# An antibody against a DUF2203 protein, residue by residue

The surface this antibody covers has three parts: a helical face, an adjoining stretch of strand and loop, and a pair of loops toward the C-terminus. Together they offer a mix of hydrophobic patches and charged side chains. They belong to a bacterial DUF2203 domain-containing protein, and the binder is an antibody Fv.

Target: MPIEHPAPRIFTLDEALSVFPRVTALTDHAVSAAAVVEAQLVAVKESAERRKELEAEYADVVRGWAQDVMRLGCEVKGLWLVDFDNGEGYYCWRYPEERLEYFHDYASGFTGRTKIA

Starting design: VH: QVQLQQSAAELARPGASVKMSCKASGYNIELYAMHWVKQRPGQGLEWIGYIDLLLDTTEYNQNFKDKTTLTADKSSSTAYMQLNSLTSEDSAVYYCAREKSLFILAYWGQGTLVTVSA VL: DIVLTQSPASLAVSLGQRATISCRASESVSSNGNEFLNWFQQTPGQPPKLLIYGASTLESGVPARFSGSGSGTDFSLNIHPMEEDDTAMYFCQQDKDMPYTFGGGTKLEIK

This is the structural model for those sequences.
Amino acid sequence: MPIEHPAPRIFTLDEALSVFPRVTALTDHAVSAAAVVEAQLVAVKESAERRKELEAEYADVVRGWAQDVMRLGCEVKGLWLVDFDNGEGYYCWRYPEERLEYFHDYASGFTGRTKIA
Amino acid sequence: QVQLQQSAAELARPGASVKMSCKASGYNIELYAMHWVKQRPGQGLEWIGYIDLLLDTTEYNQNFKDKTTLTADKSSSTAYMQLNSLTSEDSAVYYCAREKSLFILAYWGQGTLVTVSA
Amino acid sequence: DIVLTQSPASLAVSLGQRATISCRASESVSSNGNEFLNWFQQTPGQPPKLLIYGASTLESGVPARFSGSGSGTDFSLNIHPMEEDDTAMYFCQQDKDMPYTFGGGTKLEIK
Repeated sequence: MPIEHPAPRIFTLDEALSVFPRVTALTDHAVSAAAVVEAQLVAVKESAERRKELEAEYADVVRGWAQDVMRLGCEVKGLWLVDFDNGEGYYCWRYPEERLEYFHDYASGFTGRTKIA
Repeated sequence: QVQLQQSAAELARPGASVKMSCKASGYNIELYAMHWVKQRPGQGLEWIGYIDLLLDTTEYNQNFKDKTTLTADKSSSTAYMQLNSLTSEDSAVYYCAREKSLFILAYWGQGTLVTVSA
Repeated sequence: DIVLTQSPASLAVSLGQRATISCRASESVSSNGNEFLNWFQQTPGQPPKLLIYGASTLESGVPARFSGSGSGTDFSLNIHPMEEDDTAMYFCQQDKDMPYTFGGGTKLEIK
């Protein structure tokens, strides 16, 4: 199932910080749900059918998380990796970072991020 | 059970391009990001980037952003890495590696040796 | 980029003794009680093999004589007792921040 990509929102830092607790709550829930399914995948020994069911369940958890986060106006750049577009680049966050503390310009990407002063 | 089978060694001339493959079996290639890692003799290991088919994202180490292109084909369960504008600095073994979960590289291919010579 | 410095570069240990390999990060690889530091073993001609993730969690199938510890910027891999099969290169790797980076490696041999 393809992930829908709604138009991203442009955030001020204050707006991003106000939305951030919702992003962390959605991500904490999804990480926990994904961990449960992963544990079941590790334990499954009996059937290819059961493995396929669990794989579909895992994909649904991850896709659901991505959709929920993107509906808040954010962009998803990888598993548990969320960007807040500010018109000059991105405030960026990766689970389980406690705060929204990093920025990178559009050219640098996640790998060039620096701490916000 | 998870296996990553990489394509054969490549011998190439400077300025050329090569495209190598990593065929995944034992799992659905869509579910986990596929990472690529370079190892030159005596230079250690460098992370190149990953492709994530589930999230439709690709990320690159900045040092490889203009050098590499990561793609994949779900129907053949195969990830690909293309190296462009080859120089002697690109001579290395290149590994594909799959995440176990949350960025932990537990499954590795056997490597593809690329040799760039005049 | 987070730079990982391993020491020593080379280490020889008698059979049955303890080998200790250090990894220091140029900035903390900890967040929210989690350590983003992994250890790999590599024998010649083989790909890296994951030994330990999250600084101290042993990967499935890895012998209990391997252990990891540390937090923040300072981490250690311990092998006790040293066995012949443990002759290899050892790399630490951080997965806190992209680009993911590796230490320069430690060559471990039987004395």

Every structure and outcome here is a computed prediction, not a measurement. Numbering runs sequentially along each chain. Binder residues carry a VH or VL label, and unlabelled residues are the target's. Each candidate is built on the current lead, initially the starting design, and compared with it.

## The CDR-L3 and CDR-H2 contacts

The first candidate is VL M98I, replacing a methionine that lies against F110 and T111. The prediction places it far below the current lead, with no reliable binding arrangement. Isoleucine branches close to the backbone, so it may fit poorly where a slender, flexible side chain sits.

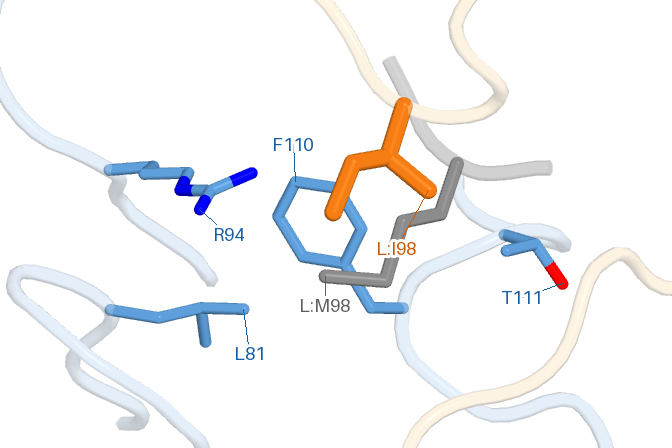
VL M98I beside L81, R94, F110 and T111, with the old side chain gray, the new one orange and target residues blue. Dashes in these pictures mark polar contacts in a single prediction; some don't hold up in repeat predictions, and the text doesn't count them.

Next comes VH L55V/L102I with VL P99L. VH L55 nestles among V62, V76, G78 and L79, while VH L102 meets W80 and VL P99 meets T111. With these substitutions, the binder is predicted to engage far less readily. The model finds no convincing placement. Three packing contacts change shape at once, so none can be singled out.

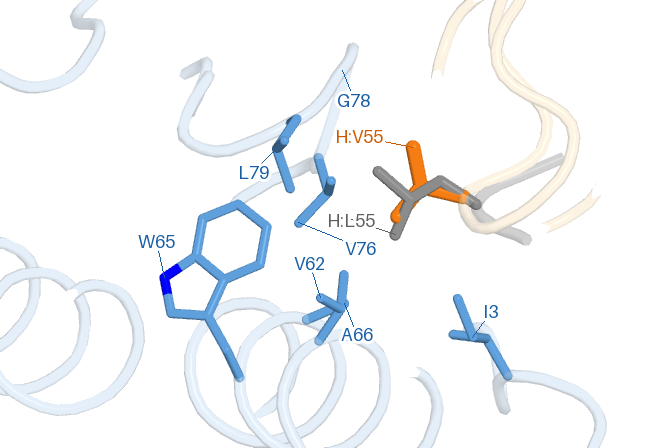
VH L55V among target residues including V62, V76, G78 and L79.

VH L54I alters a leucine resting on A59, V62 and R63. One would expect this variant to bind more weakly than the current lead. The isoleucine keeps A59 and V62 but trades R63 for Y58, suggesting that leucine's shape better suits this stretch of helix.

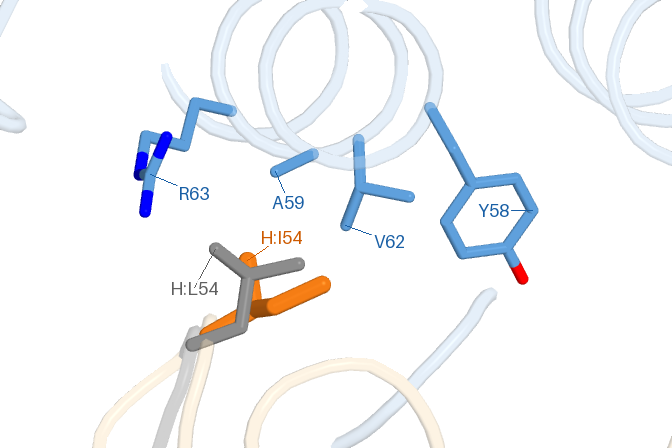
VH L54I beside Y58, A59, V62 and R63.

VL Y100E replaces a tyrosine that hydrogen-bonds to R94. It comes out about level in the prediction, and the lead is unchanged. The glutamate finds no lasting partner, despite the nearby arginine, while the backbone of VL K96 gains a hydrogen bond to R113. The tyrosine's bond appears dispensable, or perhaps the new one compensates.

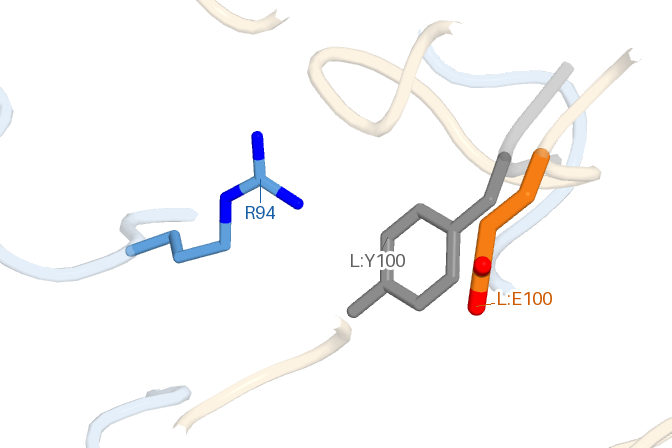
VL Y100E near R94.

## CDR-H1 and the loops around R94

VH Y27R changes a tyrosine that only grazes E55. The modelled binder now engages far less readily and has no dependable position on the target. So faint a contact doesn't explain this; the ring may instead support the shape of CDR-H1.

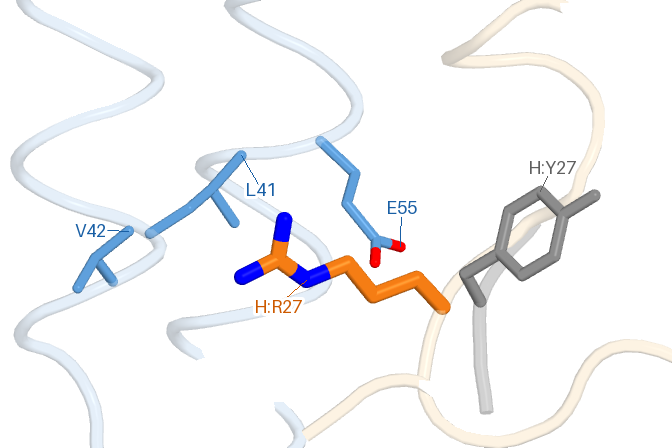
VH Y27R near L41, V42 and E55.

The next candidate combines VH L31I/S101P with VL M98E. VH L31 lies against E55 and Y58, VH S101 brushes E38, and VL M98 covers F110 and T111. One would expect tighter binding from this combination, which becomes the current lead.

VH I31 keeps the same partners, and VH P101 settles against E38 and Y58. VL E98 retains the methionine's packing and adds a salt bridge to R94, plausibly because glutamate is also unbranched near the backbone and ends in a complementary charge. Elsewhere, VH F103 picks up L79 and VH T57 loses its hydrogen bond to the K77 backbone. The three substitutions arrive together, so their separate contributions are unknown.

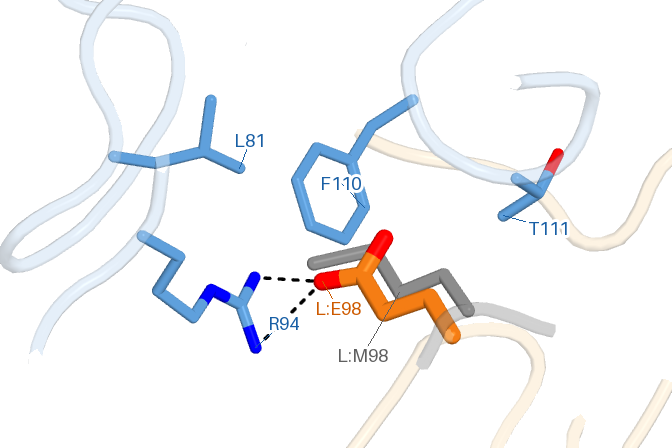
VL M98E beside L81, R94, F110 and T111.

VL D95S replaces an aspartate that has no stable target contact in the current lead. The prediction ranks it higher, and it takes over as lead. The backbone of VL S95 hydrogen-bonds to R94, restoring a bond seen in the starting design. VH E30 also gains a salt bridge to R63, while VH L102 leaves W80. Since the local bond uses the backbone, the benefit is probably indirect: removing a charge near VL D97 and VL E98 may help the loop settle.

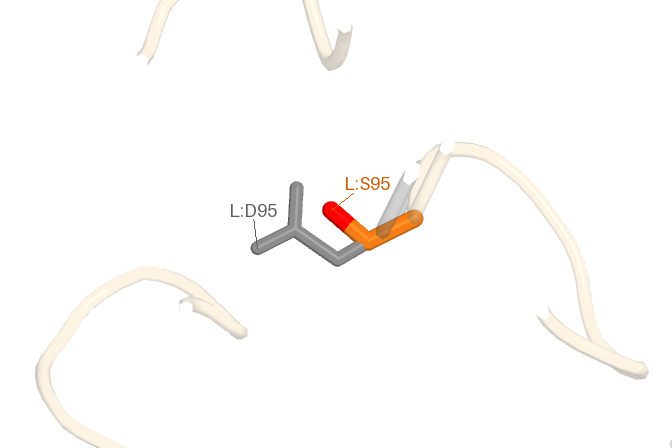
VL D95S, with no target residue close enough to be drawn.

## CDR-H2 beside the strand and helix

VH T57S trims a threonine that leans on K77. With serine there, the binder is expected to attach less readily. It hydrogen-bonds to the K77 backbone, but the packing disappears, as does the bond from VL S95 to R94. The new hydrogen bond apparently cannot make up for those losses.

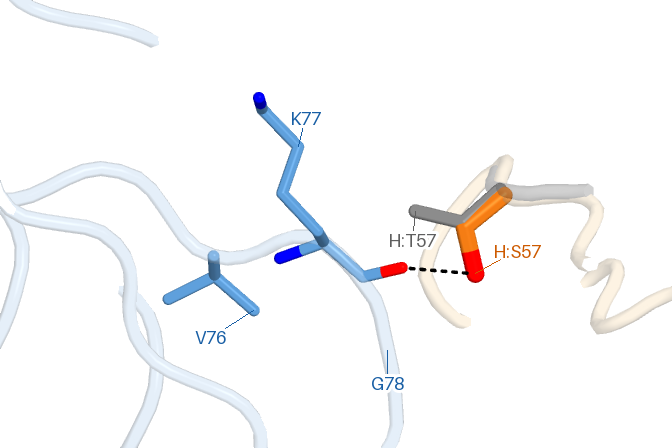
VH T57S beside V76, K77 and G78.

VH L54R returns to the leucine on A59, V62 and R63. One would expect far weaker binding, and no trustworthy complex emerges. Arginine likely brings too much length and charge to a small hydrophobic patch bordered by another arginine. With the isoleucine result, this suggests a site particular about both shape and chemistry.

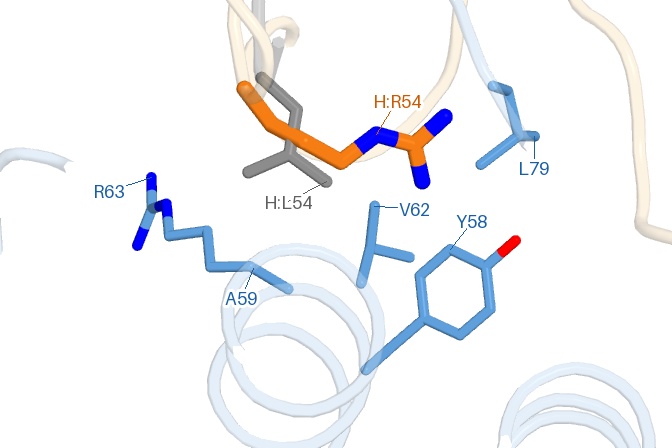
VH L54R near Y58, A59, V62, R63 and L79.

## Aromatic contacts across the interface

VH Y32F comes with VL F36R/D97V. VH Y32 hydrogen-bonds to E38 and rests against E38 and Y58, VL F36 lies on P96, and VL D97 forms a salt bridge with R113. The prediction puts this candidate below the current lead.

VH F32 contacts L41 and Y58 but lacks the hydroxyl for E38. VL R36 still reaches P96, whereas VL V97 only skims R113. The VH E30 salt bridge and the packing of VL N32 also go, although VH Y50 gains contacts with R94 and VH T57 with G78. The lost polar pairings are a plausible cost, but no one substitution can be blamed.

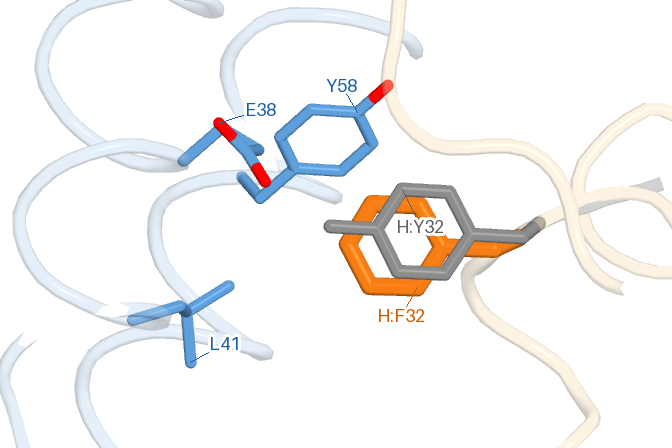
VH Y32F beside E38, L41 and Y58.

VH F103Y adds a hydroxyl to a ring that sits against R94. The binder is now predicted to engage more readily, and this becomes the lead. The tyrosine contacts W80, R94 and Y95 and hydrogen-bonds to the Y95 backbone. Its hydroxyl probably anchors the ring where it can pack more broadly.

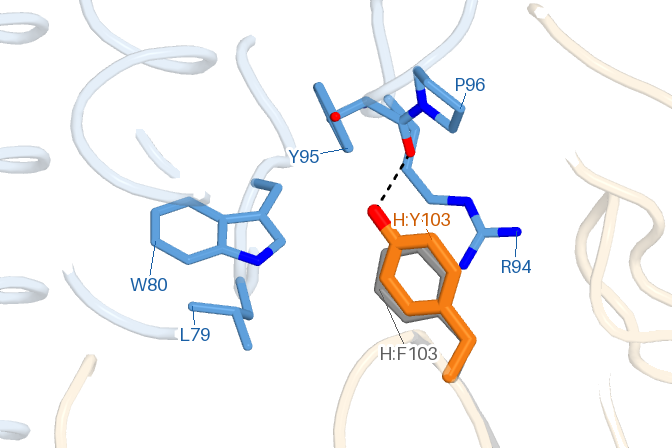
VH F103Y among L79, W80, R94, Y95 and P96.

## The pocket around V62 and V76

VH Y32F/Y50I/L55D changes three sites. VH Y32 engages E38 and Y58, VH Y50 lightly touches K77, G78 and L81, and VH L55 occupies the pocket formed by V62, V76, G78 and L79. One would expect this variant to bind far more weakly, and the model cannot place it with confidence. Burying an aspartate among hydrophobic residues is a likely penalty, though both tyrosine substitutions may contribute.

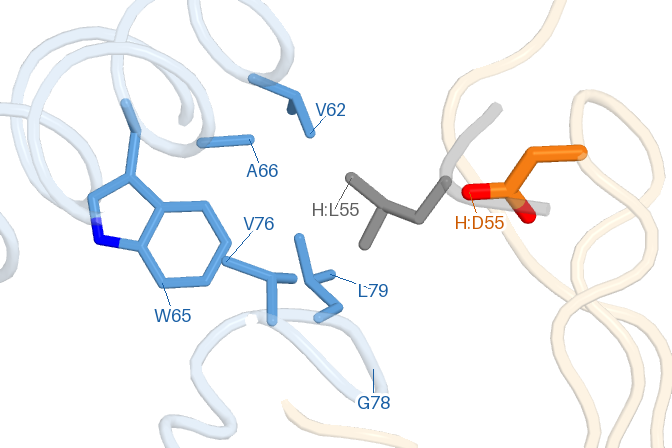
VH L55D, laid onto the earlier design's pose, near V62, V76, G78 and L79.

VH L55R changes only that pocket leucine. The prediction drops it far below the current lead, again without a credible bound arrangement. A long, charged side chain seems ill suited to this largely nonpolar space.

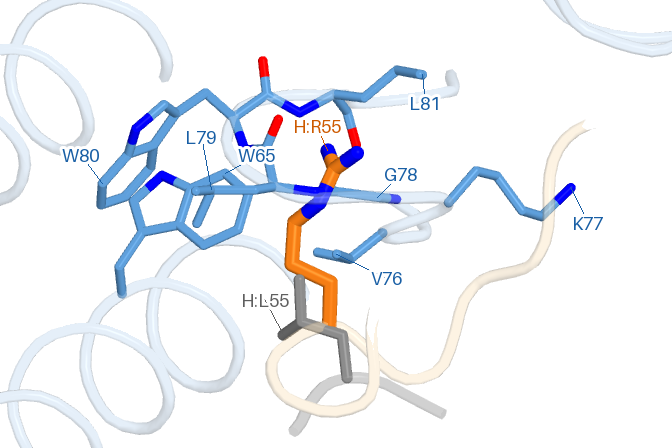
VH L55R, laid onto the earlier design's pose, near W65, V76, G78 and L79.

VH L55I swaps the same leucine for its isomer. The binder is predicted to engage about as before, so the lead keeps leucine. Isoleucine holds V62, V76 and G78 but lets go of L79, and VL Y100 regains its hydrogen bond to R94. Hydrophobic bulk appears to matter more here than exact branching.

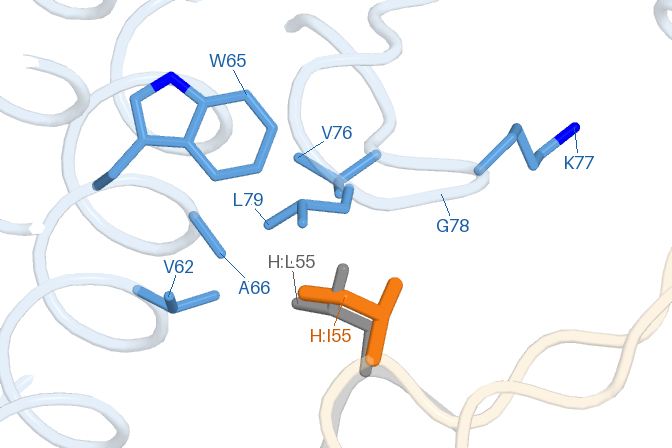
VH L55I among target residues including V62, V76, G78 and L79.

## What the target wants

The best design carries VH L31I/S101P/F103Y and VL D95S/M98E. It ranks far above the start in predicted binding, and its interface is modelled with confidence.

Final design: VH: QVQLQQSAAELARPGASVKMSCKASGYNIEIYAMHWVKQRPGQGLEWIGYIDLLLDTTEYNQNFKDKTTLTADKSSSTAYMQLNSLTSEDSAVYYCAREKPLYILAYWGQGTLVTVSA VL: DIVLTQSPASLAVSLGQRATISCRASESVSSNGNEFLNWFQQTPGQPPKLLIYGASTLESGVPARFSGSGSGTDFSLNIHPMEEDDTAMYFCQQSKDEPYTFGGGTKLEIK

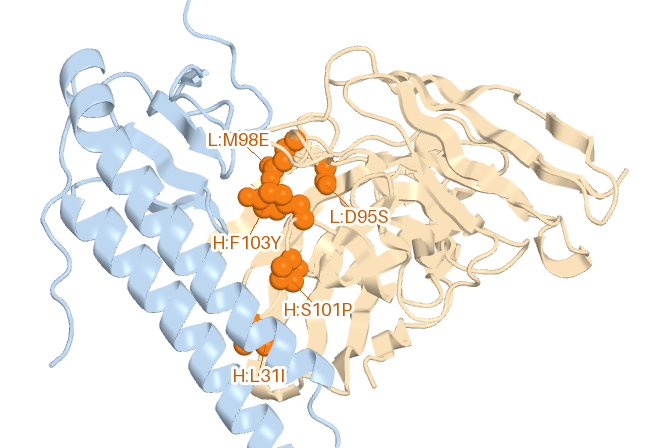
The final complex, with the target pale blue, the binder pale orange and side chains that differ from the start as orange spheres.

On the helix and neighboring strand, the predictions favor hydrophobic side chains of the right size: leucine at VH 54, and leucine or isoleucine at VH 55. Threonine is preferred over serine at VH 57, against K77.

Around R94, they favor tyrosine at VH 103, which both packs and hydrogen-bonds, and serine over aspartate at VL 95. Glutamate at VL 98 pairs with R94 while lying on F110, though its support comes from a combined change, as does that for VH I31 and VH P101. The preferred design also keeps the pairings of VH Y32 with E38, VH E30 with R63, and VL D97 with R113.

The predictions argue against arginine at VH 27, 54 or 55 and isoleucine at VH 54 or VL 98. A nearby opposite charge is not enough to justify a substitution: the charged side chain also has to fit and reach its partner.